Substitutions in a nanobody designed against the UPF0122 protein GX754_09155

The target was GX754_09155, a UPF0122 protein from Eubacteriales. The site consisted of a loop near its N-terminus and the neighbouring helical surfaces, and the binder was a 120-residue nanobody. All structures and changes in binding described here came from computation, not experiment.

Target sequence: MKNVYEIGLLADFYGQLLTRRQYEIIDMYYNNDYSLGEIAEHLGISRQGVYDNLKRGKNLLIGFEKKMGLVEKHLKREYAVKKIMELISELDARDTNSNNREGYRKIVECLESLKED

Starting nanobody: EVQLVESGGGLVQPGGSLTLSCAASGFTVSDYPMAWYRQAPGKKRELVAGVFLYDYTRYMDSVKGRFTISRDNAKNSVYLQMNSLRAEDTAVYYCAAARLWVDEDDIDYWGQGTLVTVSS

Co-folded model of the target and the binder:
């Protein structure tokens, strides 16, 4: 199994690799909830033209993720940090040695700094 | 043989809660994006919520804060917790599994659906 992500997220990572028209249409449809008719009216093109741009842009975004895997790596990193924080919380809760509490706190601080990057 | 079996639909009052379940067989739910779609009479089917790899989730705007999708890997099942239900939530709800969950063209498997009716 491979590259399973919402198009809006793919556009956040790869949108600058699309044509300006493709990106505008993708962003309006997936991130701002415009209908095909609203996009067509706004851009002065047909609804079929909007649909064709959405389909082509979607296929390009999927292809970029298949080659680069940036979204998958991002999500994997976020998940790992979340799981490590859960494990540290469990260890802290069971550990009666107060000497270890500052160590747990420092580990959480390090993990929090990774989430901001 | 892949199967998705929904359950938990029914009649509920506005403001009430309901939990939908989707039991999967023939594949492991943790390996695939899983989603709930709904279709009201006379309307197109629409994405309600999805859970992706690494527990990444997305919700349609009108259900954010009210609905929660989750996975139970031990039971090979997906759930949709629906709170603060409204009349506009009345629909047949479908469980779905996909390679890349972005629209109906990407859905490999559909369940048969379970009816949710929100009425006083």
């Amino acid at each position: 199994m491979k590259n399973v992500y919402e198009i809006g997220l793919l556009a956040d990572f790869y949108g600058q690799l699309l044509t300006r028209r493709q990106y505008e249409i993708i962003d309006m449809y997936y991130n701002n909830d415009y209908s095909l008719g609203e996009i067509a009216e706004h851009l002065g093109i047909s609804r079929q033209g909007v649909y064709d741009n959405l389909k082509r842009g979607k296929n390009l975004l999927i292809g970029f993720e298949k080659k680069m895997g940036l979204v998958e790596k991002h999500l994997k990193r976020e998940y790992a940090v979340k799981k490590i924080m859960e494990l540290i919380s469990e260890l802290d809760a069971r550990d009666t040695n107060s000497n270890n509490r500052e160590g747990y706190r420092k580990i959480v601080e390090c993990l929090e700094s990774l989430k901001e990057d | 043989e892949v199967q998705l079996v929904e359950s938990g639909g029914g009649l509920v009052q506005p403001g009430g809660s309901l939990t939908l379940s989707c039991a999967a067989s023939g594949f492991t739910v943790s390996d695939y994006p899983m989603a709930w779609y709904r279709q009201a009479p006379g309307k197109k089917r629409e994405l309600v919520a999805g859970v992706f790899l690494y527990d990444y989730t997305r919700y349609m705007d009108s259900v954010k804060g009210r609905f929660t999708i989750s996975r139970d890997n031990a039971k090979n099942s997906v759930y949709l917790q629906m709170n603060s239900l409204r009349a506009e939530d009345t629909a047949v709800y479908y469980c779905a599994a996909a390679r890349l969950w972005v629209d109906e063209d990407d859905i490999d498997y559909w369940g048969q659906g379970t009816l949710v009716t929100v009425s006083s």

Numbering runs sequentially along each chain, not by an antibody scheme. Each variant was made from the current lead, initially the starting design, and compared with it.

The first variant changed binder Tyr54 to Leu. This CDR2 tyrosine lay against target Leu75, Lys76 and Tyr79. The substitution was predicted to leave a poorer binder than the current lead. No reliable pose emerged, but leucine may have been too small to cover the helical patch that the ring had covered.

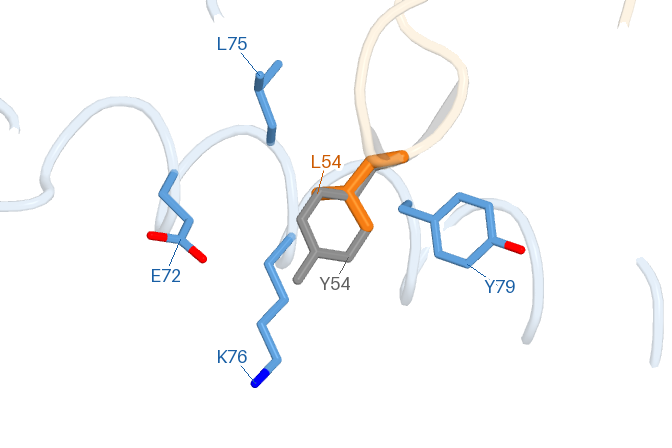
Tyr54 to Leu on the earlier pose, near target Glu72, Leu75, Lys76 and Tyr79, with the old side chain gray, the new one orange and target residues blue. Each close-up shows one of several predicted models, with close polar atoms joined by dashes; a bond that most other predictions lack is treated as absent in the text.

Binder Tyr54 to Gln offered the same patch a polar amide. This variant bound less well in the prediction. Its placement was uncertain, although a flexible, polar side chain would plausibly be a poor stand-in for an aromatic face.

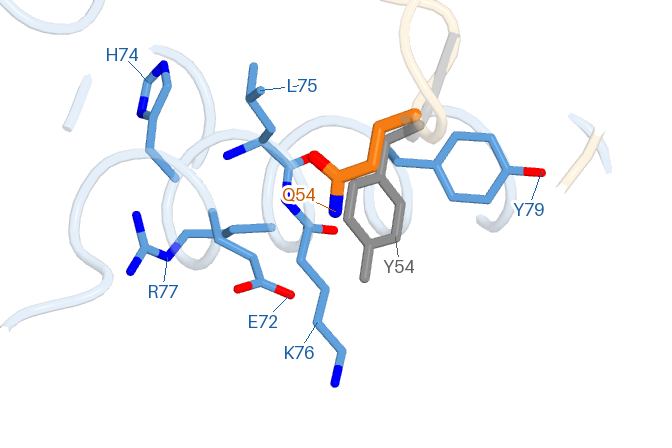
Tyr54 to Gln on the earlier pose, near target Leu75, Lys76 and Tyr79.

Binder Arg58 to Met replaced a CDR2 residue that rested on target Glu6 and formed a salt bridge with it. The result was modelled to bind about as tightly as the current lead and was not kept. Methionine only grazed Glu6, while binder Trp101 gained packing on target Tyr5, which may have offset the lost charge pair.

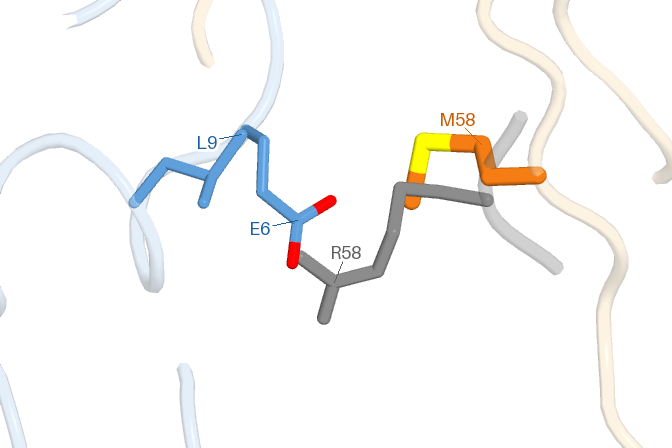
Arg58 to Met, with target Glu6 and Leu9.

In CDR1, binder Asp31 to Trp altered a residue with no consistent target contact. Predicted affinity sank below that of the current lead. The variant could not be placed with confidence, and the contacts did not explain the loss.

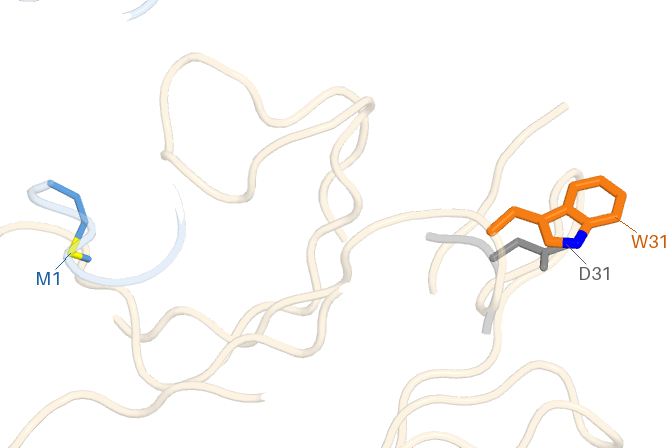
Asp31 to Trp, with target Met1.

Binder Phe52 to Ile replaced a CDR2 ring that sat on target Val4 and Tyr5. The substitution was predicted to leave binding about unchanged, and Phe52 stayed. In a shifted pose, isoleucine met target Tyr5, Glu6 and Leu75, and binder Leu47 reached target Asn3. Another hydrophobic side chain could apparently do similar work here.

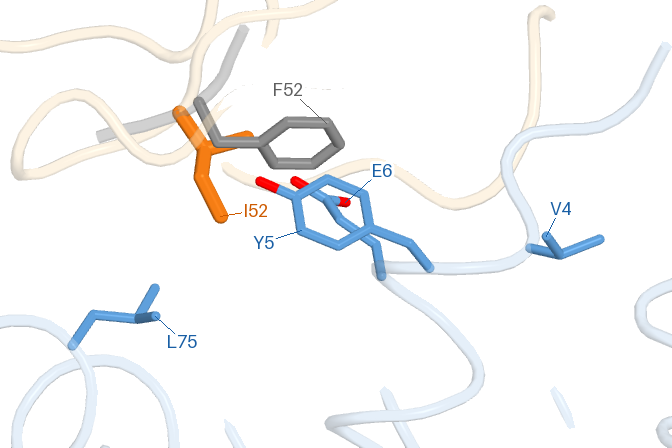
Phe52 to Ile, with target Val4, Tyr5, Glu6 and Leu75.

In CDR3, binder Asp105 to Trp enlarged a residue that only brushed target Tyr51. This variant was computed to bind worse. Without a dependable pose, the effect of added bulk could not be separated from that of lost charge.

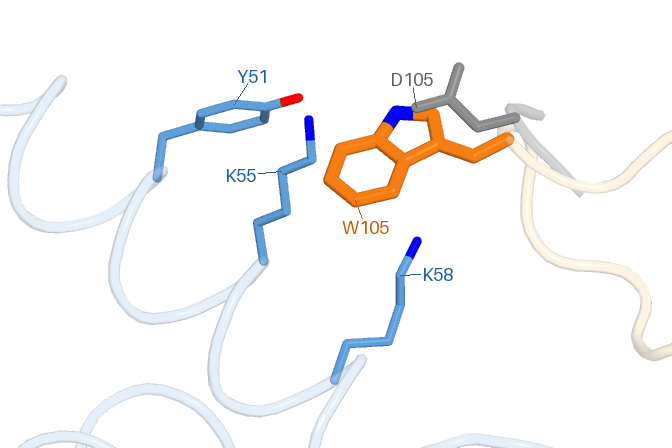
Asp105 to Trp on the earlier pose, near target Tyr51, Lys55 and Lys58.

The next variant combined binder Pro33 to Ala in CDR1 with Leu53 to Gln in CDR2. The proline had marginal contact with target Val4, and the leucine had no steady partner. The pair gave a tighter predicted binder and became the current lead. Ala33 still only skimmed Val4, whereas Gln53 formed a hydrogen bond to target Tyr5. That bond may have helped, but neither substitution was tested alone.

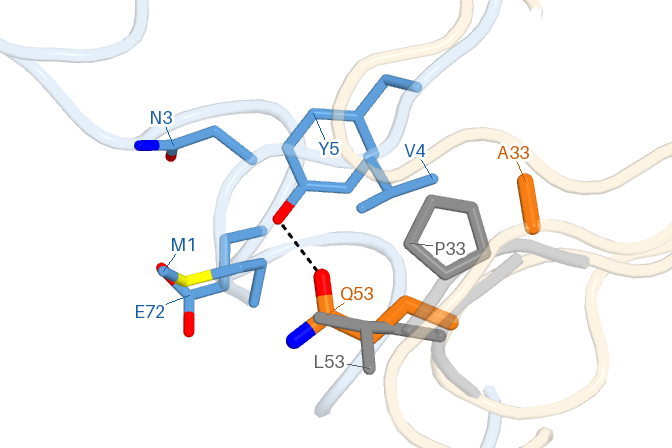
Pro33 to Ala and Leu53 to Gln, with target Met1, Asn3, Val4, Tyr5 and Glu72.

Binder Phe52 to Lys put a charge where the ring now contacted target Val4, Tyr5 and Glu6. Expected affinity fell below that of the current lead, and no trustworthy pose was found. Despite the acidic Glu6 nearby, this position probably needed nonpolar packing more than a complementary charge.

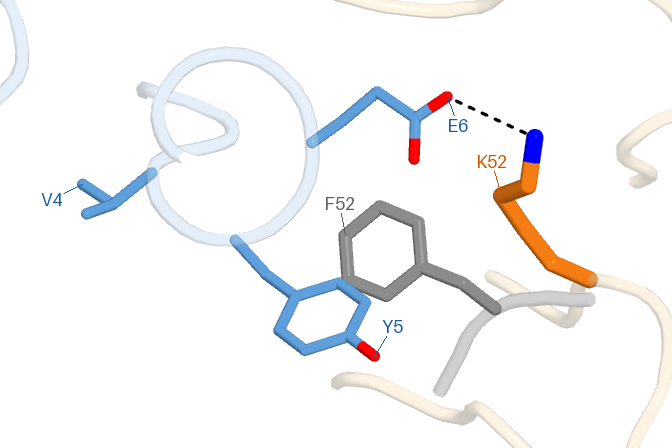
Phe52 to Lys, with target Val4, Tyr5 and Glu6.

Binder Gln53 to Arg replaced the amide that bonded to target Tyr5. The substitution was predicted to make a poorer binder. The pose was unresolved, so it remained an inference that the longer, charged side chain could not reproduce the glutamine's fit.

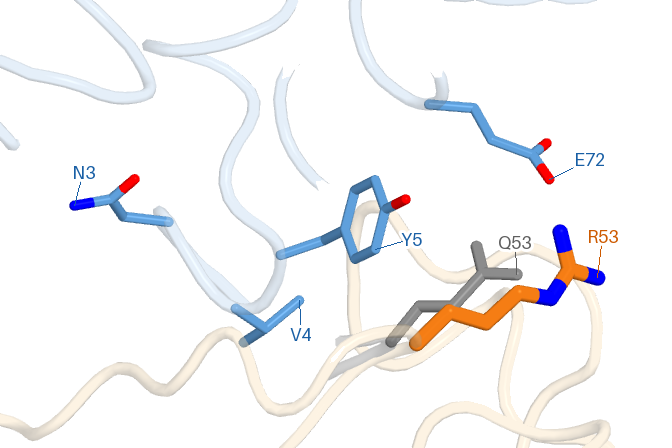
Gln53 to Arg, with target Asn3, Val4, Tyr5 and Glu72.

Binder Val102 to Ala shortened a CDR3 side chain lying against target Ile7, Lys58 and Ile62. This variant bound better in the prediction and became the current lead. The pose shifted, placing alanine against target Ile7 and Tyr30. Binder Phe52 gained target Leu9 and Leu75, and binder Arg99 made a backbone-to-backbone hydrogen bond with target Tyr5. Removing two methyl groups may have let the loop settle more closely.

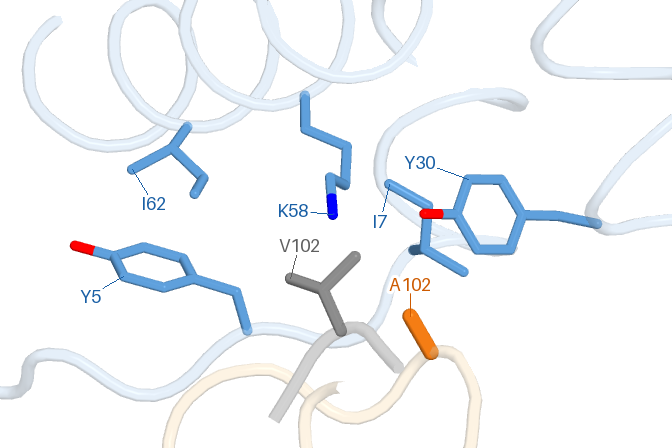
Val102 to Ala, with target Tyr5, Ile7, Tyr30, Lys58 and Ile62.

Binder Ala102 to Ile put a branched side chain at that contact with target Ile7 and Tyr30. The result was modelled as a far looser binder than the current lead. Isoleucine found no stable partner, and binder Phe52 lost target Val4, Leu9 and Leu75, although binder Ala33, Gln53 and Tyr56 gained packing. Together with the valine result, this suggested limited room at position 102.

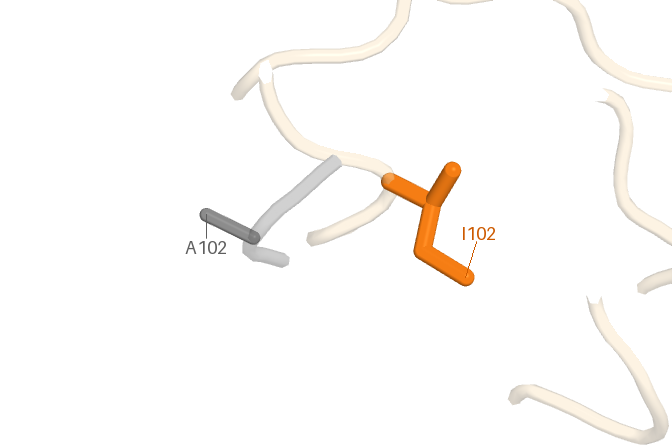
Ala102 to Ile, with the earlier binder laid onto the new pose and no target residue near enough to draw.

Binder Asp31 to Met changed a residue that now lightly touched target Val4. Predicted affinity dropped far below that of the current lead. Methionine made no lasting contact, and the pose shifted, losing the binder's Arg99 backbone bond and the packing of Phe52 on target Leu9 and Leu75. Both hydrophobic replacements of Asp31 had fared badly, suggesting an indirect role for the aspartate.

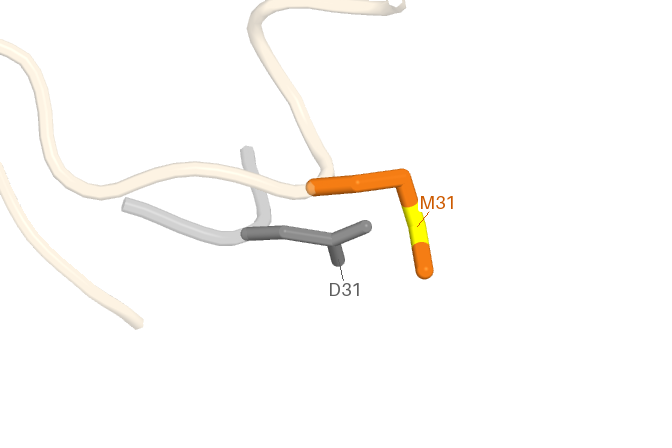
Asp31 to Met, with no target residue near enough to draw.

Binder Asp103 to Tyr replaced a CDR3 residue that lay against target Tyr29 and hydrogen-bonded to it. The substitution was predicted to leave a much poorer binder. In a shifted pose, tyrosine contacted target Asn59 and Ile62, with a hydrogen bond to Lys66 and a backbone one to Lys58. Binder Tyr37 and Trp101 also gained packing, but the same Phe52 and Arg99 contacts disappeared. The new contacts perhaps could not repay the removal of an acid near the target's lysines.

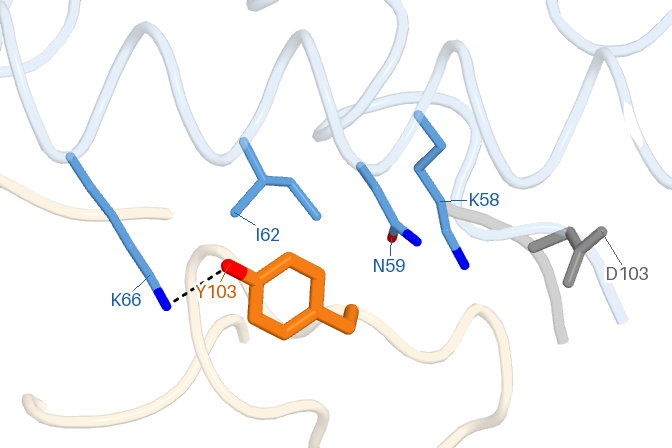
Asp103 to Tyr, with the earlier binder laid onto the new pose, near target Lys58, Asn59, Ile62 and Lys66.

Binder Arg58 to Gln neutralized the salt-bridge partner of target Glu6. This variant was computed to bind far worse. Glutamine hydrogen-bonded to Glu6, and those Phe52 and Arg99 contacts were again lost, despite gains at binder Ala33, Gln53 and Ala102. Because uncharged methionine had been tolerated in an earlier lead, the cost probably depended on the replacement or the surrounding design as well as on charge.

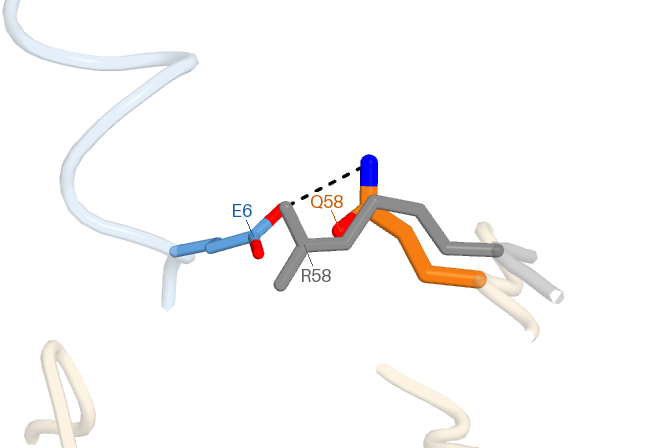
Arg58 to Gln, with target Glu6.

Binder Tyr54 to Asp exchanged the ring on target Leu75, Lys76 and Tyr79 for a short acid. The result was a looser predicted binder than the current lead. It took a different pose, with aspartate touching target Ser35, bonding to the Gly37 backbone and forming a salt bridge with Arg47. As with leucine and glutamine, loss of the aromatic contact was the likely cost.

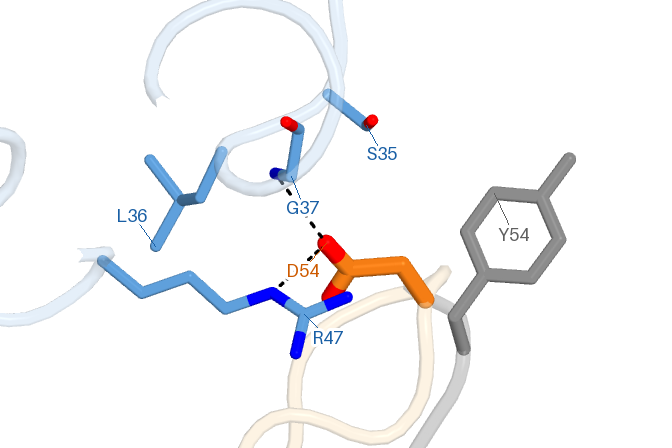
Tyr54 to Asp, with the earlier binder laid onto the new pose, near target Ser35, Leu36, Gly37 and Arg47.

Binder Phe52 to Tyr added a hydroxyl to a ring surrounded by target Val4, Tyr5, Glu6, Leu9 and Leu75. Expected affinity sank below that of the current lead. Tyrosine kept all those partners and added hydrogen bonds to the Val4 and Glu6 backbone, so the contacts alone gave no explanation. Stripping water from the hydroxyl may have cost more than the bonds returned.

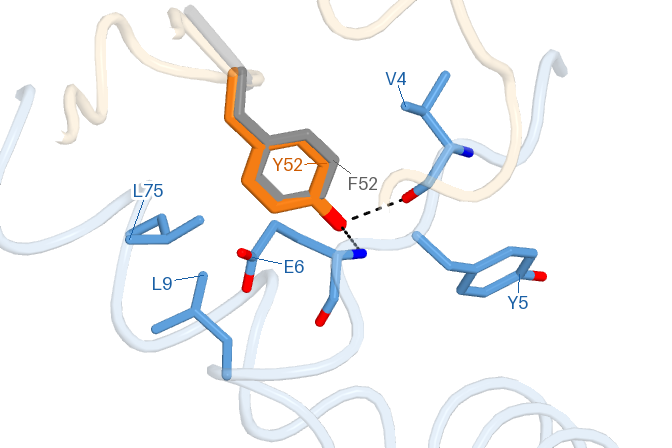
Phe52 to Tyr, with target Val4, Tyr5, Glu6, Leu9 and Leu75.

Binder Phe52 to Glu brought an acid into the same surroundings. The substitution was predicted to leave a far poorer binder, and no convincing pose emerged. A carboxylate would probably have been costly to bury there and repelled by target Glu6.

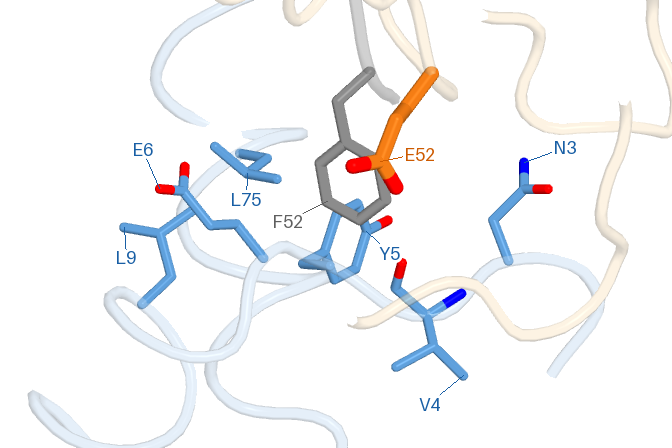
Phe52 to Glu, with target Asn3, Val4, Tyr5, Glu6, Leu9 and Leu75.

Binder Trp101 to Thr changed a CDR3 residue that leaned on target Glu6 and paired its backbone with those of Tyr5 and Ile7. This variant bound better in the prediction and became the current lead. Threonine rested on target Ile7 and Lys58. Binder Ala33 gained packing on target Val4, binder Gln53 bonded to the Val4 backbone, and binder Tyr54 bonded to target Glu72. The smaller residue may have eased the fit across the loops. The binder's Arg99 bond and the Phe52 contacts with target Leu9 and Leu75 vanished here too, so their loss alone was unlikely to explain the earlier setbacks.

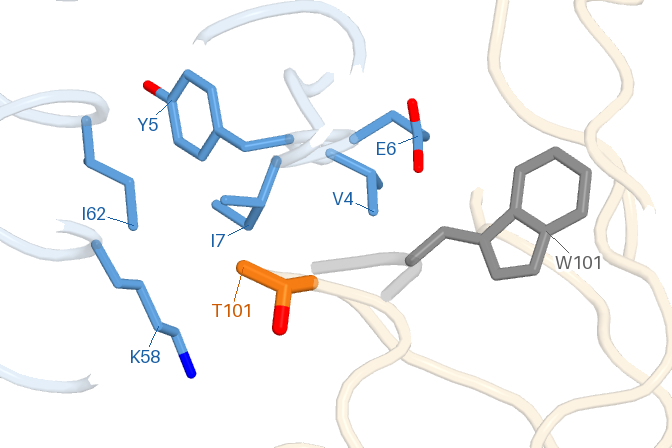
Trp101 to Thr, with target Val4, Tyr5, Glu6, Ile7, Lys58 and Ile62.

Binder Tyr56 to Gly in CDR2 came together with Ala98 to Glu in CDR3. The tyrosine covered target Glu6, Leu9 and Leu75, while the alanine scarcely reached target Val4. Predicted affinity fell far below that of the current lead, with no reliable pose. The missing ring, the added charge or both could have been responsible.

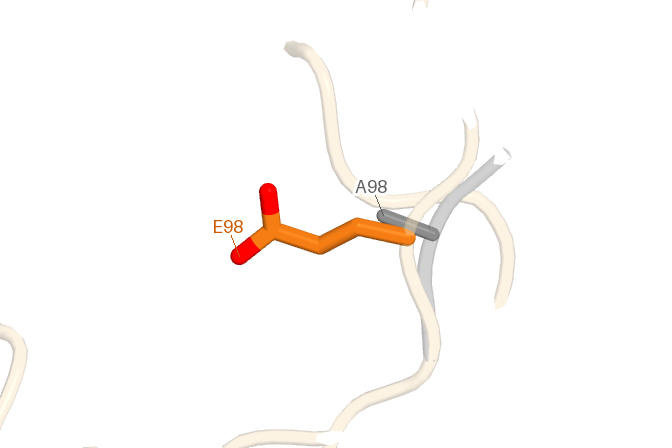
Ala98 to Glu on the earlier pose, with no target residue near enough to draw.

The best design overall carried Pro33 to Ala, Leu53 to Gln, Trp101 to Thr and Val102 to Ala. It was predicted to bind far better than the start, and its interface was modelled with confidence.

Final nanobody: EVQLVESGGGLVQPGGSLTLSCAASGFTVSDYAMAWYRQAPGKKRELVAGVFQYDYTRYMDSVKGRFTISRDNAKNSVYLQMNSLRAEDTAVYYCAAARLTADEDDIDYWGQGTLVTVSS

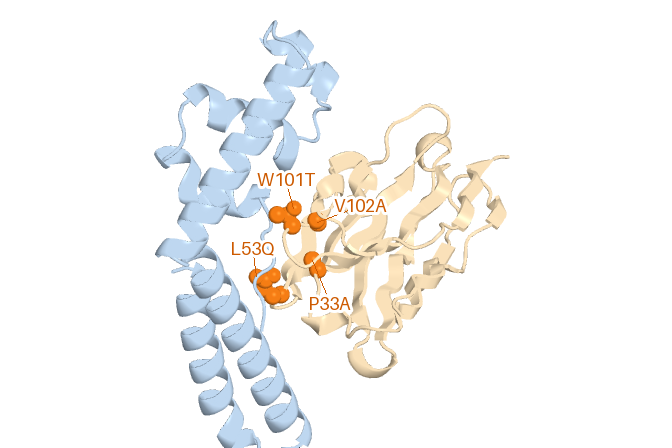
The final complex, with the target pale blue, the binder pale orange and the side chains that differ from the start as orange spheres.

The predictions favored an interface carried largely by aromatic residues in CDR2. Binder position 52 suited a nonpolar side chain, Phe or in an early lead Ile, against the target's N-terminal loop. Tyr54 covered the target helix from Glu72 to Tyr79, and Tyr56, never changed alone, spanned target Glu6, Leu9 and Leu75. Around them, binder Gln53 and Ala33, favored as a pair, met target Val4, and binder Arg58 formed a salt bridge with target Glu6.

In CDR3, the predictions favored small residues, Thr101 and Ala102, beside Leu100, which lay on target Tyr5 and paired with its backbone. Binder Asp103 and Asp106 supplied negative charge for target Lys58. The changes to avoid in the binder were charge or a hydroxyl at 52, arginine at 53, loss of the ring at 54, glutamine at 58, bulk at 102, and large hydrophobic or aromatic replacements for the aspartates at 31, 103 and 105.